The most distinctive residue at this site is a glycine on one of the target's strands, where the backbone hydrogen-bonds to a strand of the binder. Beside it lie hydrophobic side chains and an acidic helix. The target is a type III secretion system chaperone from Succinimonas, possibly just one domain of it.

Target sequence: MLTLEKTNELLKAVGDQTLELDENNCCEIGLTDGDLIINVRFVPEDGRLLIAAVIGEIPDSSPMAALHLLGELMKANFMWDVTSGNTLSMADDTRIVLQSCYTDASEKPFSEFLLNYAESCEYLTAWYADLRNEVLQNFTEEEELNEDDVYVPDDDEEPEEYSLENAGADLKGQMLLA

Starting 75-residue minibinder: TLRELMAEAKDVKGRIIFFYWRSNGRYVLVIFLRDDDDELHRQVLPEDDEEDLEDEIEEVVYRLRNGLDFELEED

In silico complex, binder last:
Amino acid sequence: MLTLEKTNELLKAVGDQTLELDENNCCEIGLTDGDLIINVRFVPEDGRLLIAAVIGEIPDSSPMAALHLLGELMKANFMWDVTSGNTLSMADDTRIVLQSCYTDASEKPFSEFLLNYAESCEYLTAWYADLRNEVLQNFTEEEELNEDDVYVPDDDEEPEEYSLENAGADLKGQMLLA
Amino acid sequence: TLRELMAEAKDVKGRIIFFYWRSNGRYVLVIFLRDDDDELHRQVLPEDDEEDLEDEIEEVVYRLRNGLDFELEED
Repeated sequence: MLTLEKTNELLKAVGDQTLELDENNCCEIGLTDGDLIINVRFVPEDGRLLIAAVIGEIPDSSPMAALHLLGELMKANFMWDVTSGNTLSMADDTRIVLQSCYTDASEKPFSEFLLNYAESCEYLTAWYADLRNEVLQNFTEEEELNEDDVYVPDDDEEPEEYSLENAGADLKGQMLLA
Repeated sequence: TLRELMAEAKDVKGRIIFFYWRSNGRYVLVIFLRDDDDELHRQVLPEDDEEDLEDEIEEVVYRLRNGLDFELEED
């Protein structure tokens, strides 16, 4: 089990004597281009380091795009190969987070672990950004093509089936828009 | 900008990672470079502000572009 003292030694070996946990057992390490922040938290009860970074965000403009992206994120987690042993998850909001954990049972030195984690963050951030743009374009283009190909619909036309039934769909549609 | 300079460094040959944090209102930067032989090079640059970090990263980019990427710690 890691101790607070050992954890601070590990951090200082990556950086210098100024890199250490704050009073809440946390620290933040900026990565490369400044938009990505590695959050480190020491958990004294378990004697482990929790590592997390936001690598992207799920769009709220298209529920179908969001569903597709969540599916791809789940596939990326399969057997931890694409994530290099780290885990993609979604926070309590729409933030996509790459998570990892370090303990004294870990086979690698902490600096090597952190470098590999950082490389995974950069790869997955770029990968997710490209995927997100591609998915949003596809669903926007499909919506435009379907609207253009549909003759002028009246209120009975099936554009409302995506929002469910006419009477019940107003309630469900409003819930989905919330 | 610092972001643009770091992106330029990443486009040059080699695997380079920049870690930075704040300490007492000042930036500290750590540069890791893993070269083509998988050898790890490390340099710590304790700077006072973002402009000083940009100057140091410009020097790193200059060295990498001129085939000096294995000597980050020599200057």

All structures and outcomes here are computed predictions, with nothing measured at the bench. Each mutant is built on the current lead and compared with it, beginning with the starting design.

## Mutant 1: F32Y+L40M

In this mutant, F32Y+L40M leaves the binder's predicted grip about the same. On its second strand, Tyr32 trades packing against target Val14 for a hydrogen bond to that residue's backbone, while binder Arg42 loses its own bond there. Both edited positions still touch target Leu115, so the exchange looks even. Neither edit is kept.

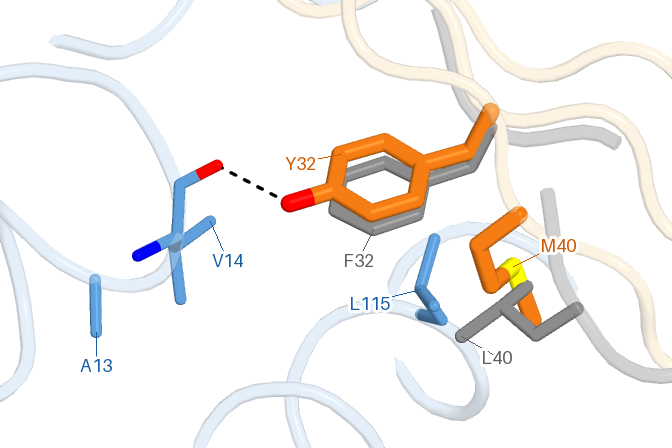
F32Y+L40M near target Ala13, Val14 and Leu115, with old side chains gray, new ones orange and target residues blue. Here and below, any dashes link polar atoms that lie close in one sampled model; the description keeps to bonds found in a majority of the models.

## Mutant 2: Y20F+S23D

With Y20F+S23D, predicted affinity holds, and the current lead stays. Both edits sit on the binder's first strand. Phe20 keeps the backbone pairing with target Gly30 but loses contact with Leu31 and the hydrogen bond to Gly34, touching target Leu164 instead. Asp23 rests on target Thr18 as serine does. The tyrosine hydroxyl seems dispensable.

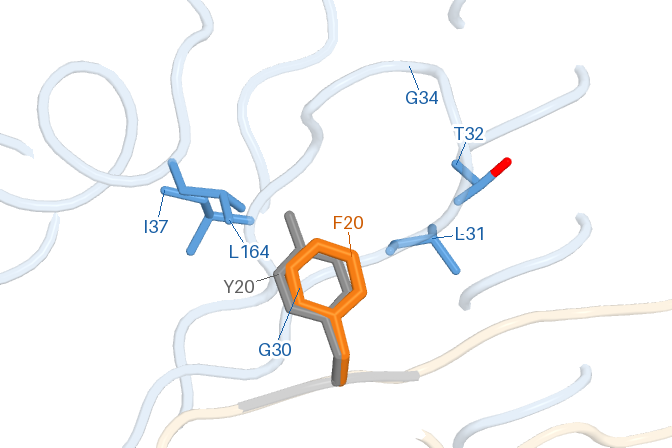
Y20F with target Gly30, Leu31, Gly34 and Leu164.

## Mutant 3: L40R

Introduced alone, L40R impairs predicted binding and is dropped. On the binder's third strand, Arg40 preserves leucine's contact with target Leu115 and adds a hydrogen bond to Ser111, but binder Arg3 loses its salt bridge to target Asp35. Since methionine is tolerated here, a charge beside this greasy patch may be the problem.

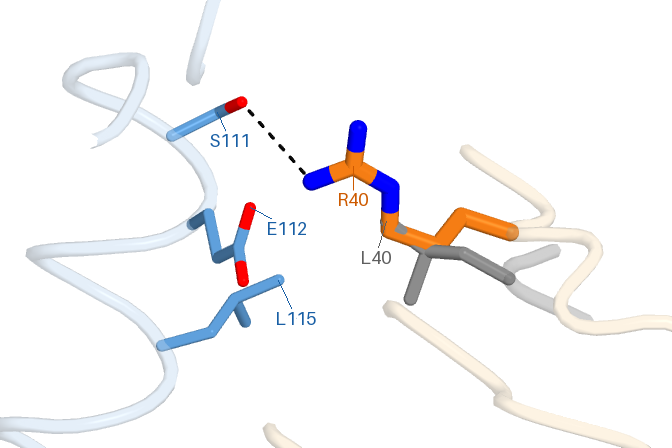
L40R with target Ser111, Glu112 and Leu115.

## Mutant 4: R15W+F18Y

The pair R15W+F18Y makes the binder far less sticky in the model and is discarded. In the current lead, loop residue Arg15 forms a salt bridge with target Glu119, and first-strand Phe18 pairs with and leans on target Thr32. Tryptophan cannot supply that charge, but the mutant has no reliable docked position, so the blame cannot be assigned.

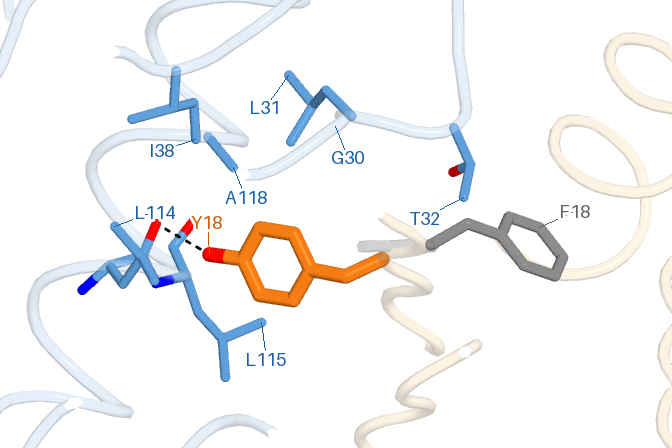
F18Y with target Gly30, Leu31 and Thr32.

## Mutant 5: M6E+F32L

Following M6E+F32L, computed affinity falls steeply, and neither edit stays. Met6, on the binder's first helix, normally touches target Thr32, while binder Phe32 covers target Val14 and Leu115. The model cannot place this mutant with confidence. A glutamate near the target's acidic loop could be repelled, or leucine could fill its space poorly.

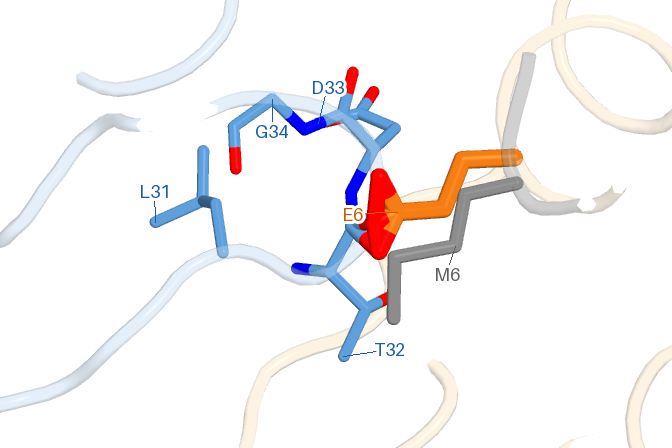
M6E with target Thr32, Asp33 and Gly34.

## Mutant 6: F18H+V30I

Together, F18H+V30I severely weakens predicted binding and is set aside. Histidine replaces the binder ring lying on target Thr32, and isoleucine enlarges a second-strand valine that only grazes target Val14 and Gly15. No dependable complex emerges. Both mutants that alter Phe18 fare badly, though each carries another edit.

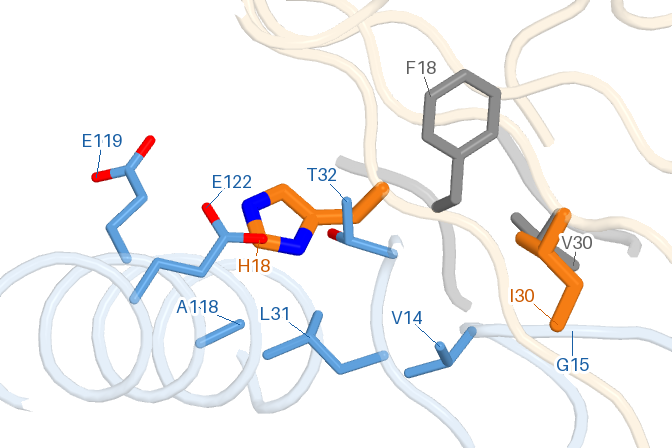
F18H+V30I laid onto the earlier design's pose, with target Val14, Gly15, Leu31 and Thr32.

## Mutant 7: I17M+Y20S

Here I17M+Y20S renders the binder stickier by prediction and becomes the current lead. First-strand Met17 retains isoleucine's contacts with target Leu115, Ala118 and Glu119, and also reaches Leu31 and Glu122. Ser20 gives up the ring's contacts but still pairs with target Gly30.

Binder Trp21 gains packing against target Val14, Thr18 and Ile29, although binder Phe19, Arg42 and Val44 each lose some contact. Methionine's flexible reach may help, but the edits share the credit.

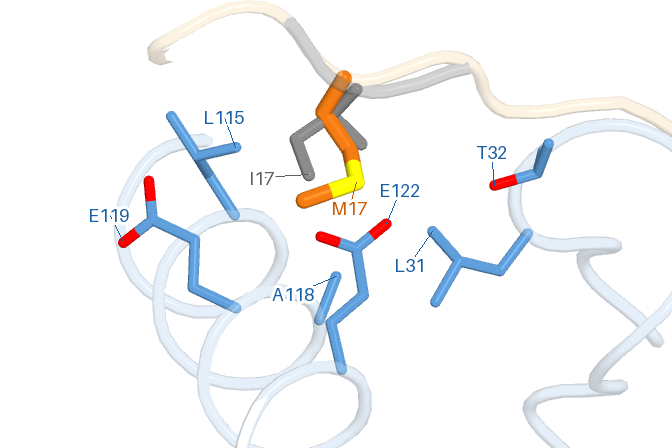
I17M with target Leu31, Leu115, Ala118, Glu119 and Glu122.

## Mutant 8: R3S+F19W

As a result of R3S+F19W, predicted affinity drops sharply, so the current lead stands. On the binder's first helix, Ser3 hydrogen-bonds to target Asp33 but forfeits arginine's salt bridge to Asp35. First-strand Trp19 adds target Val14 and Leu115 to phenylalanine's contacts, while binder Met17 loses Leu31, Leu115 and Glu122. The larger ring may crowd out its neighbor, and the missing charge may also matter.

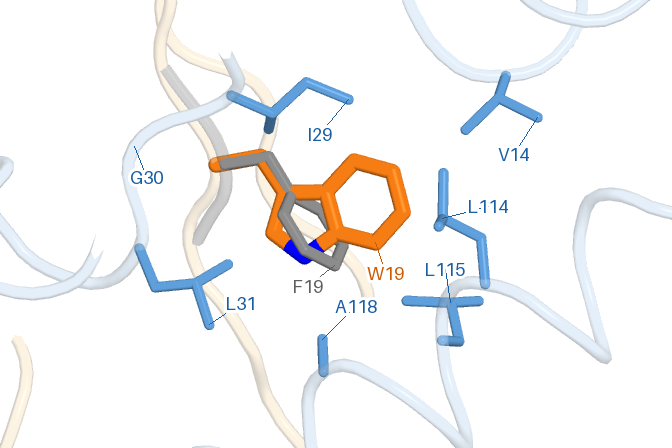
F19W with target Val14, Ile29, Leu31, Leu114, Leu115 and Ala118.

## Mutant 9: L2V+R42W

When introduced, L2V+R42W greatly impairs modelled binding and is dropped. Binder Leu2 only brushes target Asp33, and valine makes no lasting contact. Third-strand Arg42 has more to lose: hydrogen bonds to the backbone of target Ala13 and Val14, and a salt bridge to Asp16. Tryptophan hardly reaches the target, and binder Trp21 loses packing too, making position 42 the likelier culprit.

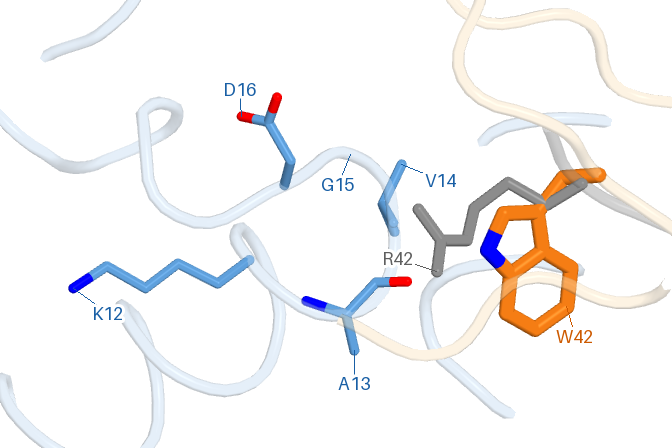
R42W with target Ala13, Val14 and Asp16.

## Mutant 10: S20G+R42P

In the model, S20G+R42P leaves the binder much less sticky, and it goes no further. No trustworthy pose is found. Glycine could loosen the binder strand that pairs with target Gly30. Proline removes Arg42's polar contacts and, lacking a backbone NH, suits a strand poorly. Either could account for the loss.

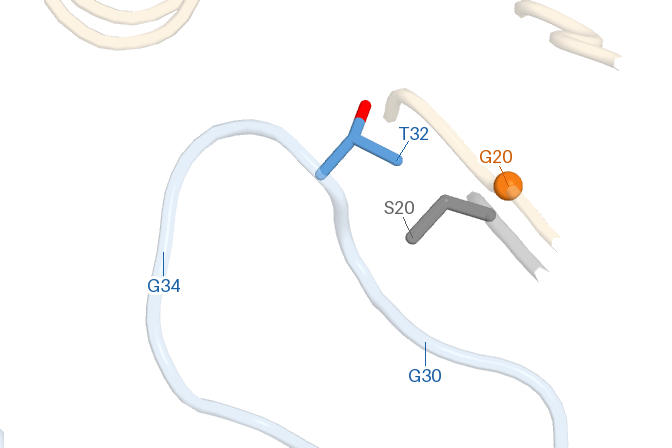
S20G with target Gly30, Thr32 and Gly34.

## Mutant 11: K10V+F32I

With K10V+F32I, predicted affinity decreases, and both edits are discarded. Val10, on the binder's first helix, gives up lysine's salt bridge to target Glu122. Binder Ile32 keeps target Leu115 but loses phenylalanine's contacts with Val14 and Ser111, and binder Trp21 again sheds packing. Lost charge and shorter reach probably outweigh small gains elsewhere.

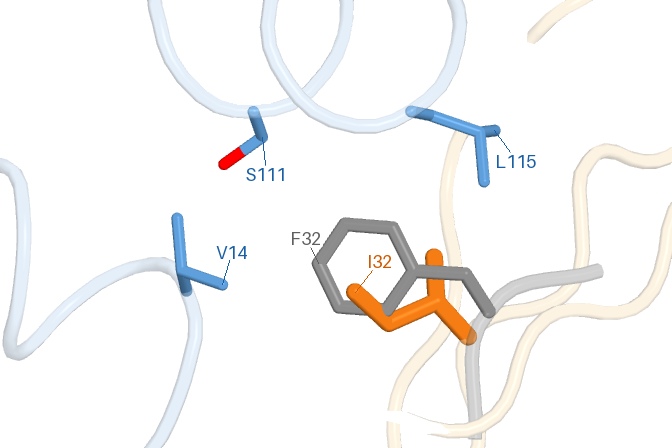
F32I with target Val14, Ser111 and Leu115.

## Mutant 12: K10R+F32M

Added to the binder, K10R+F32M improves predicted binding and gives the new current lead. Arg10 preserves the salt bridge to target Glu122, and Met32 touches target Ser111 and Leu115 while releasing Val14.

The added contacts lie elsewhere: binder Arg15 forms a salt bridge with target Glu119, binder Ser23 bonds to the backbone of target Thr18, and binder Arg34 meets target Leu115. A flexible methionine may let these neighbors settle, though neither edit is tested alone.

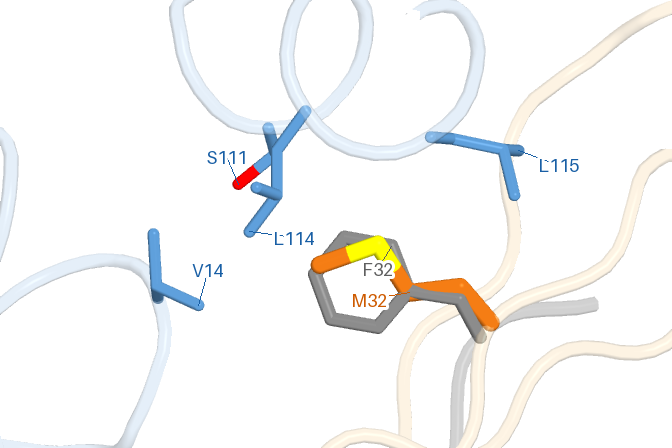
F32M with target Val14, Ser111, Leu114 and Leu115.

## Mutant 13: S20H

On its own, S20H makes the binder far less sticky by prediction and is not kept. His20 maintains the strand pairing, adds a hydrogen bond to target Gly30, and presses against Gly30 and Thr32. Next door, binder Trp21 loses its bond to the backbone of target Thr18 and its packing on Thr18 and Ile29. That disturbance may outweigh the gains. Size alone is a weak explanation, since earlier designs accommodate tyrosine and phenylalanine here.

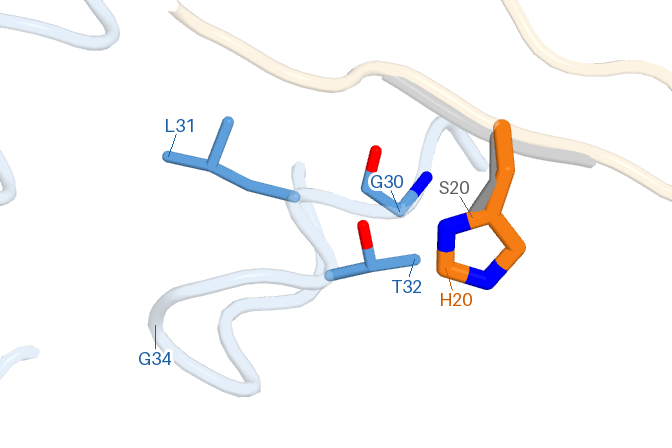
S20H with target Gly30, Leu31, Thr32 and Gly34.

## Mutant 14: F19M+S23L

Following F19M+S23L, computed affinity decreases greatly, and the current lead is unchanged. Binder Met19 still touches target Ile29, Leu31 and Leu114 but misses Leu115 and Ala118, suggesting it underfills the space left by the ring. Binder Leu23 stays against target Thr18 but has no hydroxyl, and the hydrogen bond there disappears. Both losses may count.

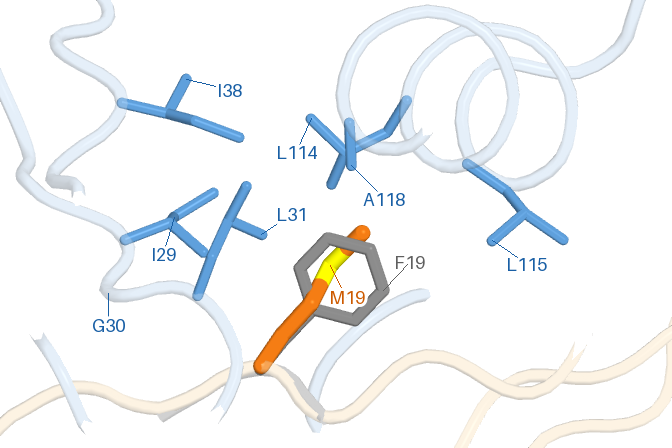
F19M with target Ile29, Leu31, Leu114, Leu115 and Ala118.

## Mutant 15: P46I

Introducing P46I improves predicted binding, and this mutant becomes the current lead. The proline, on the binder's third strand, has no stable target contact, and isoleucine only skims target Thr18. Binder Trp21 even loses packing against target Val14 and Thr18. The contacts do not explain the gain, though isoleucine generally suits a strand better than proline.

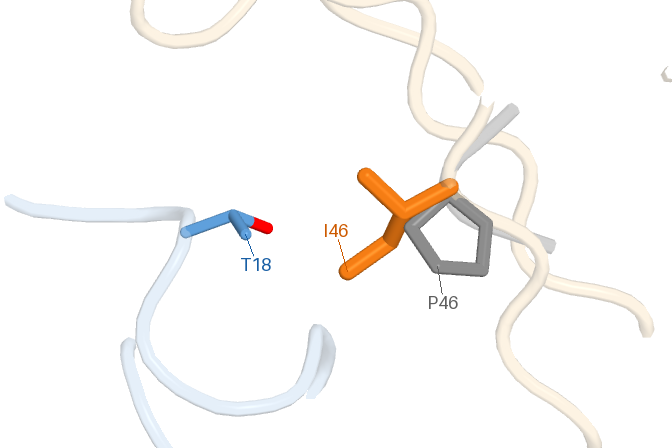
P46I beside target Thr18.

## Mutant 16: S20H+Y27W

This time S20H+Y27W renders the binder less sticky in the model and is dropped. His20 again adds a hydrogen bond to target Gly30, and it touches Gly30, Leu31 and Thr32. Second-strand position 27 stays clear of the target with either ring. Mutant 13 points to the histidine, although these contacts do not show why.

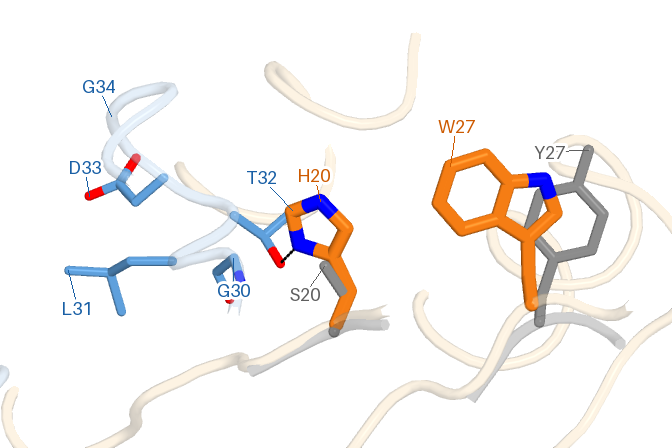
S20H+Y27W with target Gly30, Leu31, Thr32 and Asp33.

## Mutant 17: A7Q

With A7Q, predicted affinity holds, so the edit is not adopted. Neither alanine nor glutamine at this spot on the binder's first helix makes a sustained target contact, which fits the neutral result.

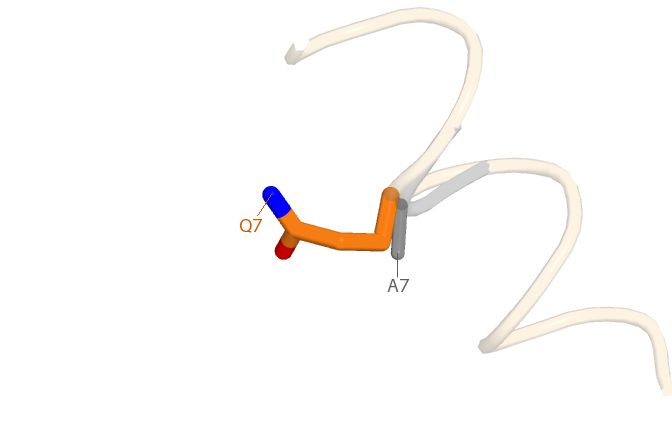
A7Q, with no target residue close enough to be drawn.

## What the target wants

The best design overall is mutant 15, carrying K10R+I17M+Y20S+F32M+P46I. Its predicted binding is far better than the starting design's, and its interface is modelled with confidence.

Final sequence: TLRELMAEARDVKGRIMFFSWRSNGRYVLVIMLRDDDDELHRQVLIEDDEEDLEDEIEEVVYRLRNGLDFELEED

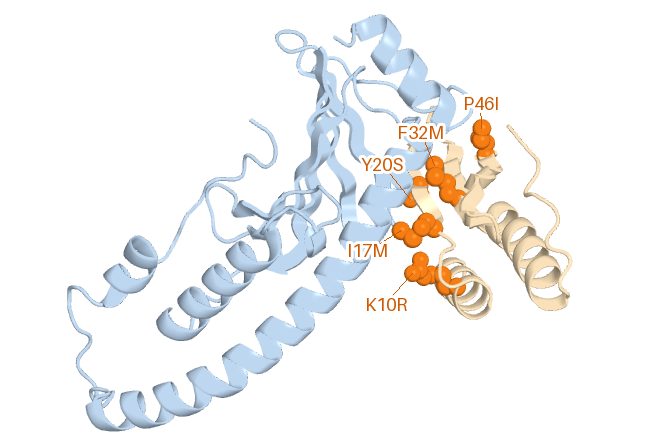
The whole final complex, with the target pale blue, the binder pale orange and side chains that differ from the start as orange spheres.

The predictions favor an intact first strand, with binder Phe18 and Ser20 pairing through their backbones with target Thr32 and Gly30. Hydrophobic side chains carry the center: binder Met17 and Phe19 span target Leu31 and the helix around Ala118, Trp21 lies against target Leu19 and Ile29, and Met32 and Leu40 cover target Leu115. Behind them, isoleucine is preferred to proline at binder position 46.

Around the rim, the predictions favor positive charge. Binder Arg3 meets target Asp33 and Asp35, Arg10 meets Glu122, Arg15 and Arg34 meet Glu119, and Arg42 meets Asp16 while bonding to the nearby target backbone.

The clearest binder edits to avoid are histidine at 20 and arginine at 40. Paired edits also argue, less directly, against removing the rim charges, replacing Phe18 or Phe19, or putting branched aliphatic residues at 32. Extra contacts at one position are a poor guide by themselves, since they can come at a neighbor's expense.